Designing a minibinder against a dinitrogenase iron-molybdenum cofactor biosynthesis domain

The target is a bacterial dinitrogenase iron-molybdenum cofactor biosynthesis domain-containing protein.

Target sequence: MKIAIPTVNGRLNMHFGHCVAFTLLDINPESKTITATTELDAPPHEPGLLPPWLAERGVNMIIAGGMGQRAQQLFNAQNIEVIVGAPAEDPETLVKAYMAGALEPGQNACDH

Starting binder: SINIMDAVDWIELGLQEALPPEEVSESEIKEAVSTIRREVRELGIEKPEAFLRLLKEYAEEYRHDEKLHAIYSEMVYEAKAFVAREEEKARRQQ

This is the structural model for those sequences.
Amino acid sequence: MKIAIPTVNGRLNMHFGHCVAFTLLDINPESKTITATTELDAPPHEPGLLPPWLAERGVNMIIAGGMGQRAQQLFNAQNIEVIVGAPAEDPETLVKAYMAGALEPGQNACDH
Amino acid sequence: SINIMDAVDWIELGLQEALPPEEVSESEIKEAVSTIRREVRELGIEKPEAFLRLLKEYAEEYRHDEKLHAIYSEMVYEAKAFVAREEEKARRQQ
Repeated sequence: MKIAIPTVNGRLNMHFGHCVAFTLLDINPESKTITATTELDAPPHEPGLLPPWLAERGVNMIIAGGMGQRAQQLFNAQNIEVIVGAPAEDPETLVKAYMAGALEPGQNACDH
Repeated sequence: SINIMDAVDWIELGLQEALPPEEVSESEIKEAVSTIRREVRELGIEKPEAFLRLLKEYAEEYRHDEKLHAIYSEMVYEAKAFVAREEEKARRQQ
């Protein structure tokens, strides 16, 4: 399973649409371990480009600070699950929180 | 050759990606986009520089309204990106 996190200065970038980099983390969901970490430069800015671009790279989930419902629907159309409301933490901390059940798809935007 | 209504559609998706619902609601985004769509039609805006001027005027007018300023400032950014993208496509087709 591959998780994408938009990153700046080693932490989650709260502004997904302006991000210039992603951290991709491979996890084994049964052992709850991170098996690989890769950093990628984002493509040039274009709204709607990122969901298919990440799907082509094998991404199954994105963890972001927030995004509008239409943007989330574009990810879901690529079979990419979306977690919103995540804090500006380092990617490993966020993925470990996900695997521990502390971050779930579709939950966090409305609680704050 | 640049279609201003296509620019407005590009802008709406860009706002969804750049402005989280916690900062600016989706209804506030839709209302602002509807306002610009109406202005473009009523003023007959067909040229990119006139469209950019309209958006900059809205951003400046609302500079003291945190949410509206964020929306219209992002529209200026997205409109510039769209125009640059469309001009690049036109150059490659020649």

Every structure and every judgment about binding here comes from computation, not from experiment.

The first step applies p.Lys47Ser/p.Glu78Asn to the starting binder, which serves as the template, the best design so far. Binder Lys47, in a loop, has no lasting target contact, while Glu78 in helix 4 hydrogen-bonds to target His45. Predicted affinity is lower, and the template stays. No reliable pose emerges, so blaming the loss of the glutamate is conjecture.

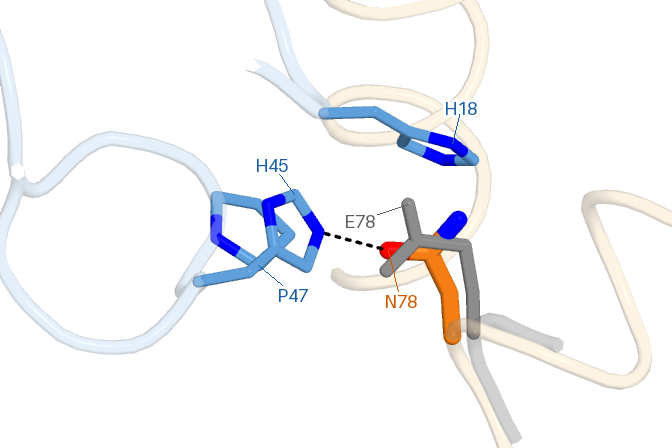
Binder p.Glu78Asn with target His18, His45 and Pro47, the old side chain in gray, the new in orange and target residues in blue. In every panel, a dashed line is a polar contact in that particular model; the discussion ignores those that don't recur across predictions.

The change p.Ala81Lys replaces a helix 4 alanine that grazes target His45. It is predicted to be deleterious and is dropped. The binder cannot be placed with confidence; perhaps a long, positive side chain fits poorly here.

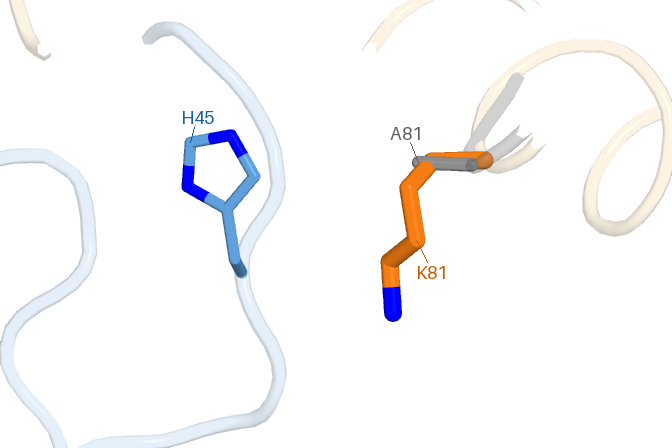
Binder p.Ala81Lys beside target His45.

In helix 3, p.Glu61Lys reverses a charge that has no steady partner on the target. The variant ranks higher and becomes the template. Lys61 finds no partner either, but binder Ala18 gains a backbone hydrogen bond to target His15, suggesting an indirect effect.

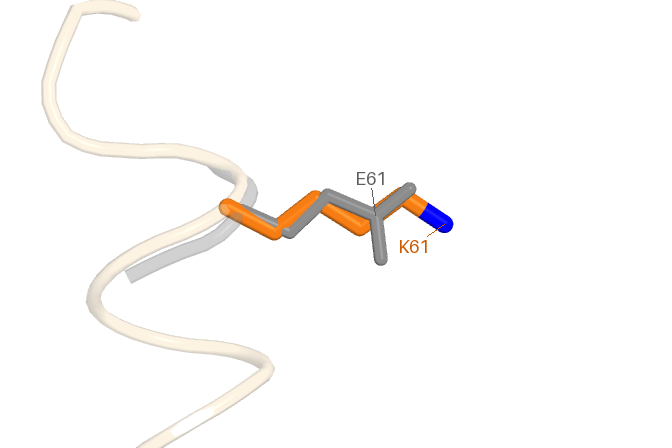
Binder p.Glu61Lys, with no target residue close enough to draw.

Next comes p.Glu22Val/p.Glu26Asp. Binder loop residue Glu22 brushes target Gly66, and Glu26 in helix 2 lies against target Gly68 and Gln69, hydrogen-bonding to the latter's backbone. The pair is predicted to be neutral and is not kept. The shorter Asp26 loses the Gly68 contact but preserves the bond, which may suffice; Val22 makes no lasting contact.

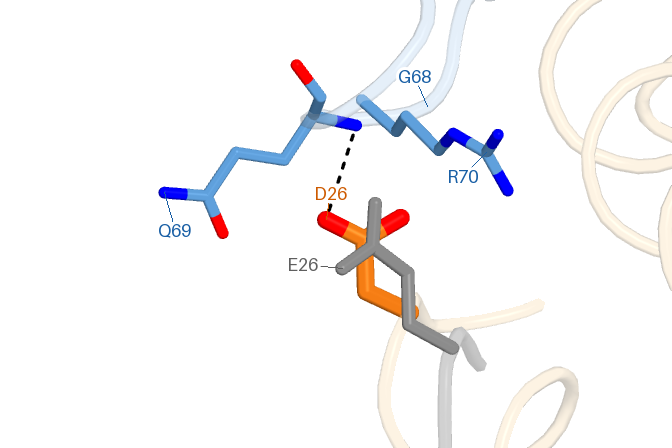
Binder p.Glu26Asp with target Gly68, Gln69 and Arg70.

The step p.Ala18Tyr/p.Ser73Asp alters binder Ala18 in helix 1, which meets target His15 and His18, and Ser73 in helix 4, which lacks steady contact. The modelled interaction gets stronger, and both changes enter the template. Tyr18 rests on target Phe16, Gly17 and His45, and the pose shifts. Binder Gln16 trades its backbone hydrogen bond with target Gly68 for bonds with Gln69 and Arg70, binder Glu17 takes over Gly68, and binder Leu13 leaves target Leu74. This new pairing may explain the gain, though neither change is tested alone.

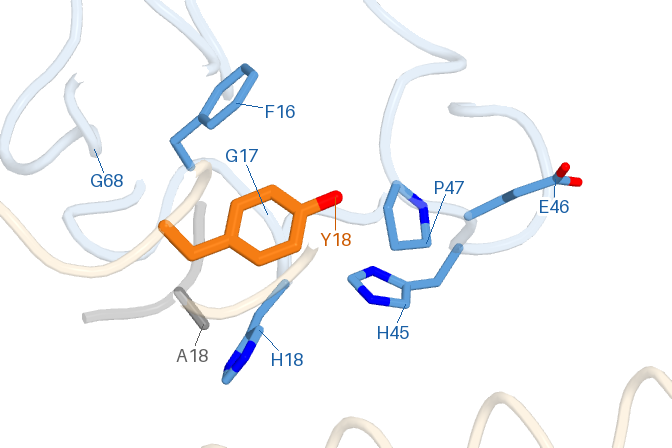
Binder p.Ala18Tyr with target residues including Phe16, Gly17, His18 and His45.

Both changes in p.Leu13Gln/p.Glu17Tyr fall in helix 1. Leu13 touches target Pro47 and Arg70; Glu17 forms a salt bridge with that arginine and bonds to the target backbone at Gly48 and Gly68. Predicted affinity is about the same, and the template stands. Tyr17 spreads over target Phe16, Pro47 and Leu74, and binder Tyr18 gains contacts. These may offset the lost salt bridge, the looser Gln13 and the lost backbone bonds of binder Gln16.

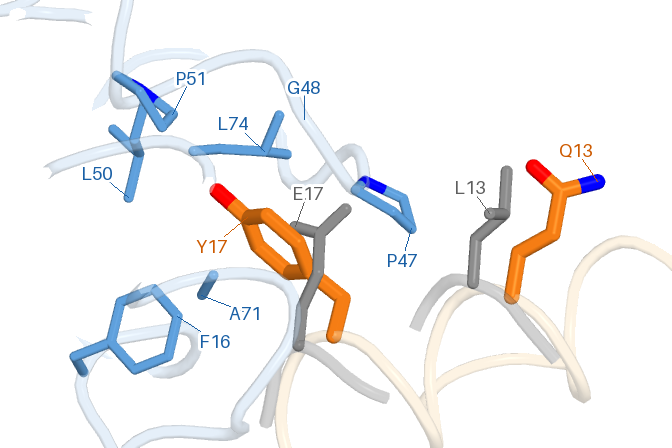
Binder p.Leu13Gln/p.Glu17Tyr with target residues including Phe16, Pro47, Ala71 and Leu74.

With p.Glu22Asp, a loop residue now skimming target Asn108 is shortened. The variant ranks level with the template and is set aside. Asp22 has no steady contact, so apparently little is lost.

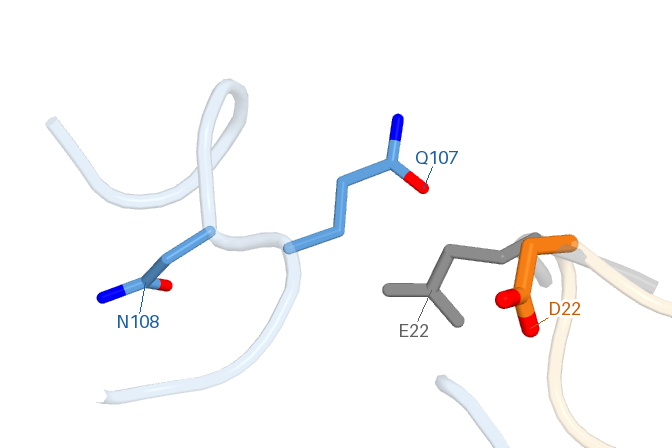
Binder p.Glu22Asp near target Gln107 and Asn108.

The step p.Glu17Met/p.Glu78Thr removes the carboxylates that engage target Arg70 and His45, respectively. It is predicted to destabilize the complex and is discarded. Met17 lies against target Pro51, Ala71 and Leu74 but forms neither the salt bridge nor the Gly48 bond, while Thr78 touches target Pro47 instead of His45. Nonpolar contact probably fails to repay the combined polar losses.

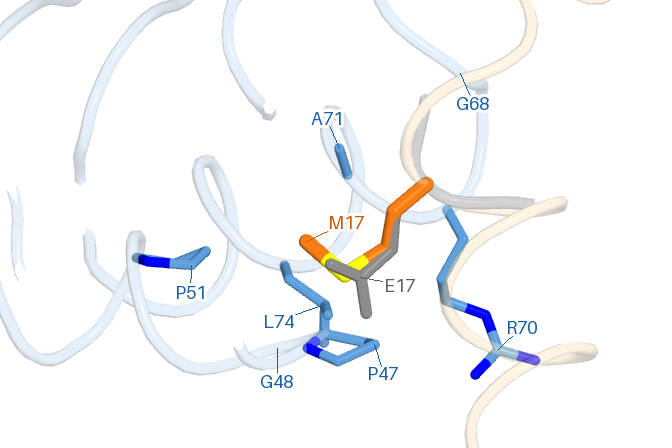
Binder p.Glu17Met with target residues including Gly48, Pro51, Arg70 and Leu74.

In p.Tyr18Ala/p.Glu39Leu, the binder gives up the ring lying on target Phe16, Gly17 and His45, along with a helix 2 glutamate that has no lasting contact. Predicted affinity is higher, making this the template. Ala18 only grazes target Gly17, Met67 and Gly68, and Leu39 has no steady partner. The ring seems dispensable, but the contacts do not explain the gain.

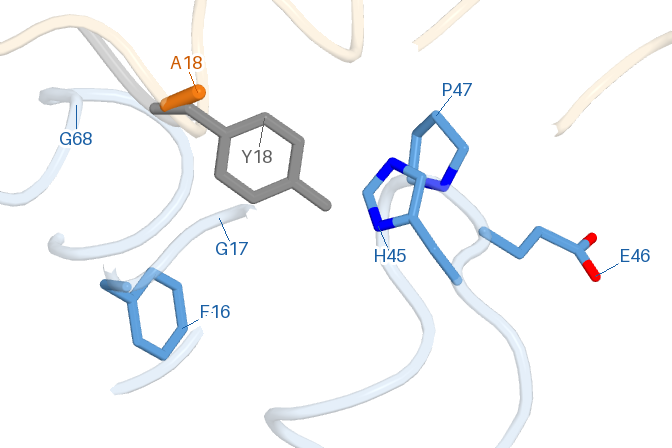
Binder p.Tyr18Ala with target residues including Phe16, Gly17, His45 and Gly68.

The change p.Arg85Leu replaces the helix 4 arginine that forms a salt bridge with target Glu46. The modelled interaction gets much weaker, so arginine stays. Leucine, shorter and uncharged, scarcely reaches Glu46, pointing to the lost charge pair as the cause.

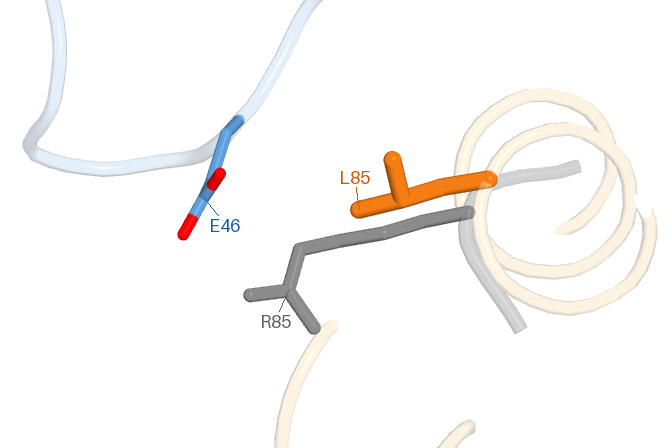
Binder p.Arg85Leu beside target Glu46.

Next, p.Gly14Ser/p.Glu17Tyr alters a helix 1 glycine that brushes target Pro47, and the glutamate paired with target Arg70. The variant ranks far lower and is rejected. It has no trustworthy pose. Since Tyr17 is tolerated in an earlier setting, crowding by Ser14 or the different residues at binder positions 13 and 18 may be responsible.

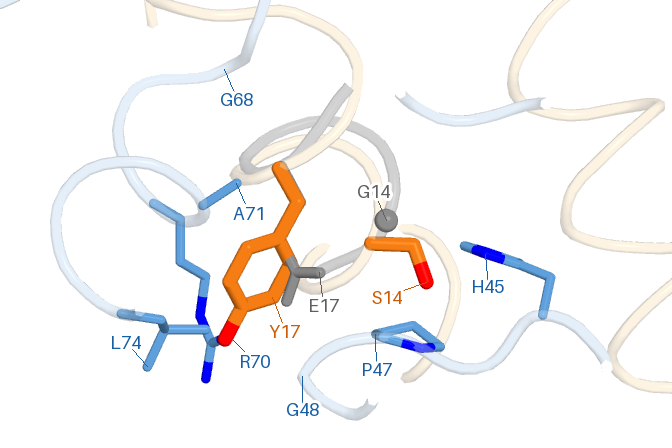
Binder p.Gly14Ser/p.Glu17Tyr laid onto the template's pose, with target residues including Pro47, Gly48 and Arg70.

The change p.His64Asn affects a binder loop residue without steady target contact. It is predicted to be neutral and is not adopted. Asn64 is equally uninvolved, which probably explains the indifference.

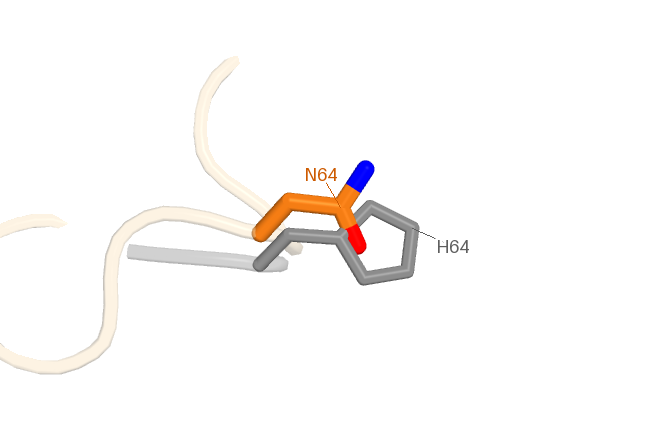
Binder p.His64Asn, with no target residue near enough to show.

In p.Pro20Ala/p.Tyr77Arg, the loop proline being replaced sits on target Gly66 and Met67, and the helix 4 tyrosine on target His18 and His45. Predicted affinity is far lower, and the template holds. Ala20 makes only glancing contact, Arg77 keeps His18 alone, and binder Gln16 loses its bond to target Gln69. Losing either ring could loosen the fit.

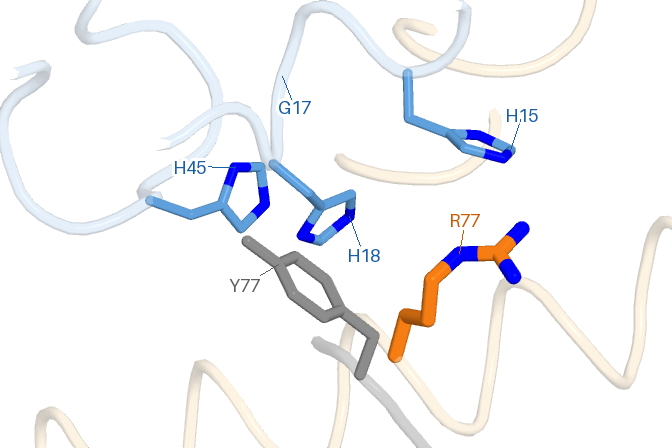
Binder p.Tyr77Arg with target His15, Gly17, His18 and His45.

The step p.Trp10Tyr/p.Glu78Thr exchanges the helix 1 tryptophan covering target Glu46 and Pro47, and the glutamate bonded to target His45. It is predicted to be strongly deleterious and goes no further. No dependable pose is found; the smaller ring, the missing carboxylate or both could be at fault.

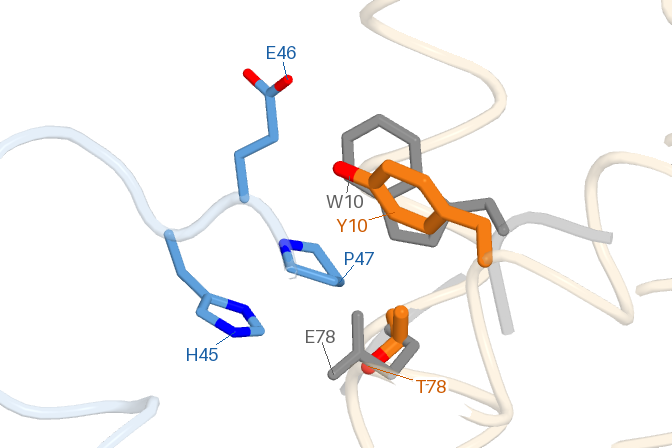
Binder p.Trp10Tyr/p.Glu78Thr with target His45, Glu46 and Pro47.

Now p.Glu22Val is tried alone, on a template where Glu22 lightly touches target Cys110. The variant ranks far lower and is dropped. Val22 has no steady contact, the pose shifts, and binder Gln16 and Pro20 lose their links to target Gln69 and Gly66, respectively. Because the same valine is tolerated earlier alongside Asp26, its effect appears to depend on context.

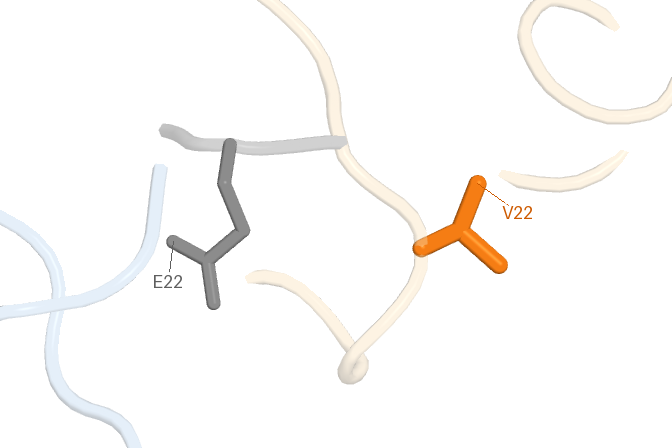
Binder p.Glu22Val, with the old binder laid onto the new pose and no target residue close enough to draw.

The pair p.Gln16Thr/p.Glu78Gln alters binder Gln16, which leans on target Arg70 and pairs with the backbone there and at Gln69, and binder Glu78, the partner of target His45. It is predicted to destabilize the complex greatly and is not kept. Thr16 retains only the Arg70 backbone bond, and binder Glu17 loses its salt bridge. Gln78 still bonds to His45, so the damage may center on position 16, although the lost charge could also matter.

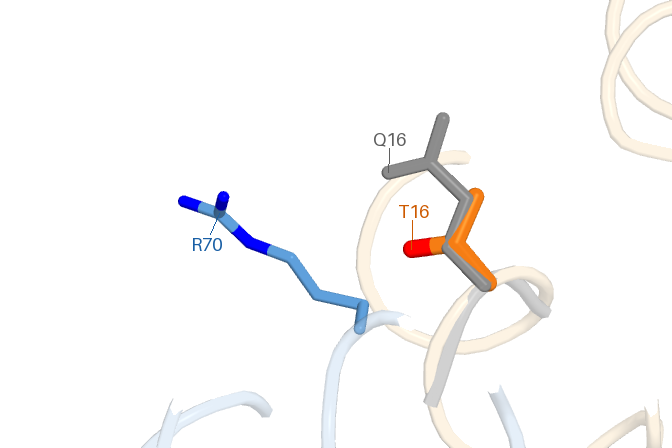
Binder p.Gln16Thr beside target Arg70.

In p.Gln16Glu/p.Pro20Gly, the same glutamine changes along with the proline resting on target Gly66 and Met67. The modelled interaction gets far weaker, leaving the template in place. Glu16 holds target Arg70 but loses the Gln69 bond, and Gly20 merely skims target Met67 and Gly68. A more flexible binder loop may support the backbone pairing less well.

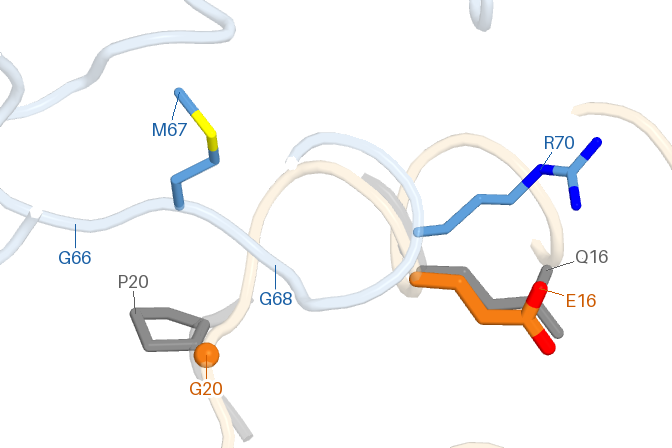
Binder p.Gln16Glu/p.Pro20Gly with target Gly66, Met67, Gly68 and Arg70.

The best design carries p.Glu39Leu/p.Glu61Lys/p.Ser73Asp, with position 18 back to alanine. It ranks far higher than the start, and its interface is predicted with confidence.

Final binder: SINIMDAVDWIELGLQEALPPEEVSESEIKEAVSTIRRLVRELGIEKPEAFLRLLKEYAEKYRHDEKLHAIYDEMVYEAKAFVAREEEKARRQQ

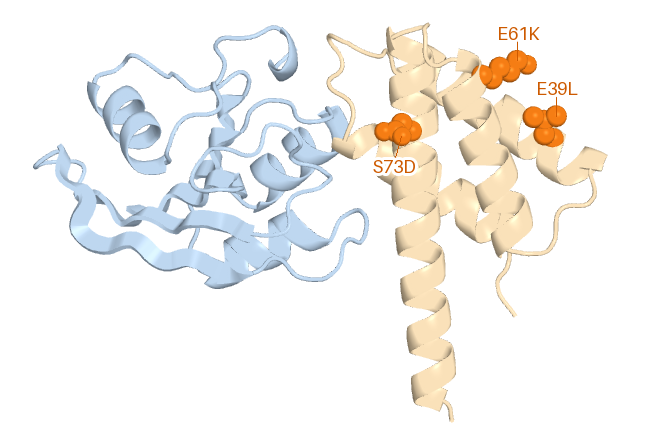
The final complex, with the target pale blue, the binder pale orange and side chains that differ from the start as orange spheres.

The predictions favor a binder whose Gln16 and Glu17 pair with the target backbone from Gly68 to Arg70, with Glu17 also engaging target Gly48 and the charge of Arg70. Around them, they favor a large aromatic Trp10 and a nonpolar Leu13 on target Pro47, and rigid Pro20 and Pro21 along target Gly66 to Gly68. In helix 4, they favor hydrogen-bonding Glu74 and Glu78 and aromatic Tyr77 against target His18 and His45, and positive Arg85 opposite target Glu46. Of these binder residues, only Arg85 is tested alone.

The predictions disfavor removing that arginine, putting lysine at binder position 81 or, in the final setting, placing valine at 22. Every paired change that replaces binder Gln16, Pro20 or Glu78 also ranks lower. The retained changes all lack steady target contact, which suggests preserving the contact residues and seeking higher predicted affinity in the scaffold around them.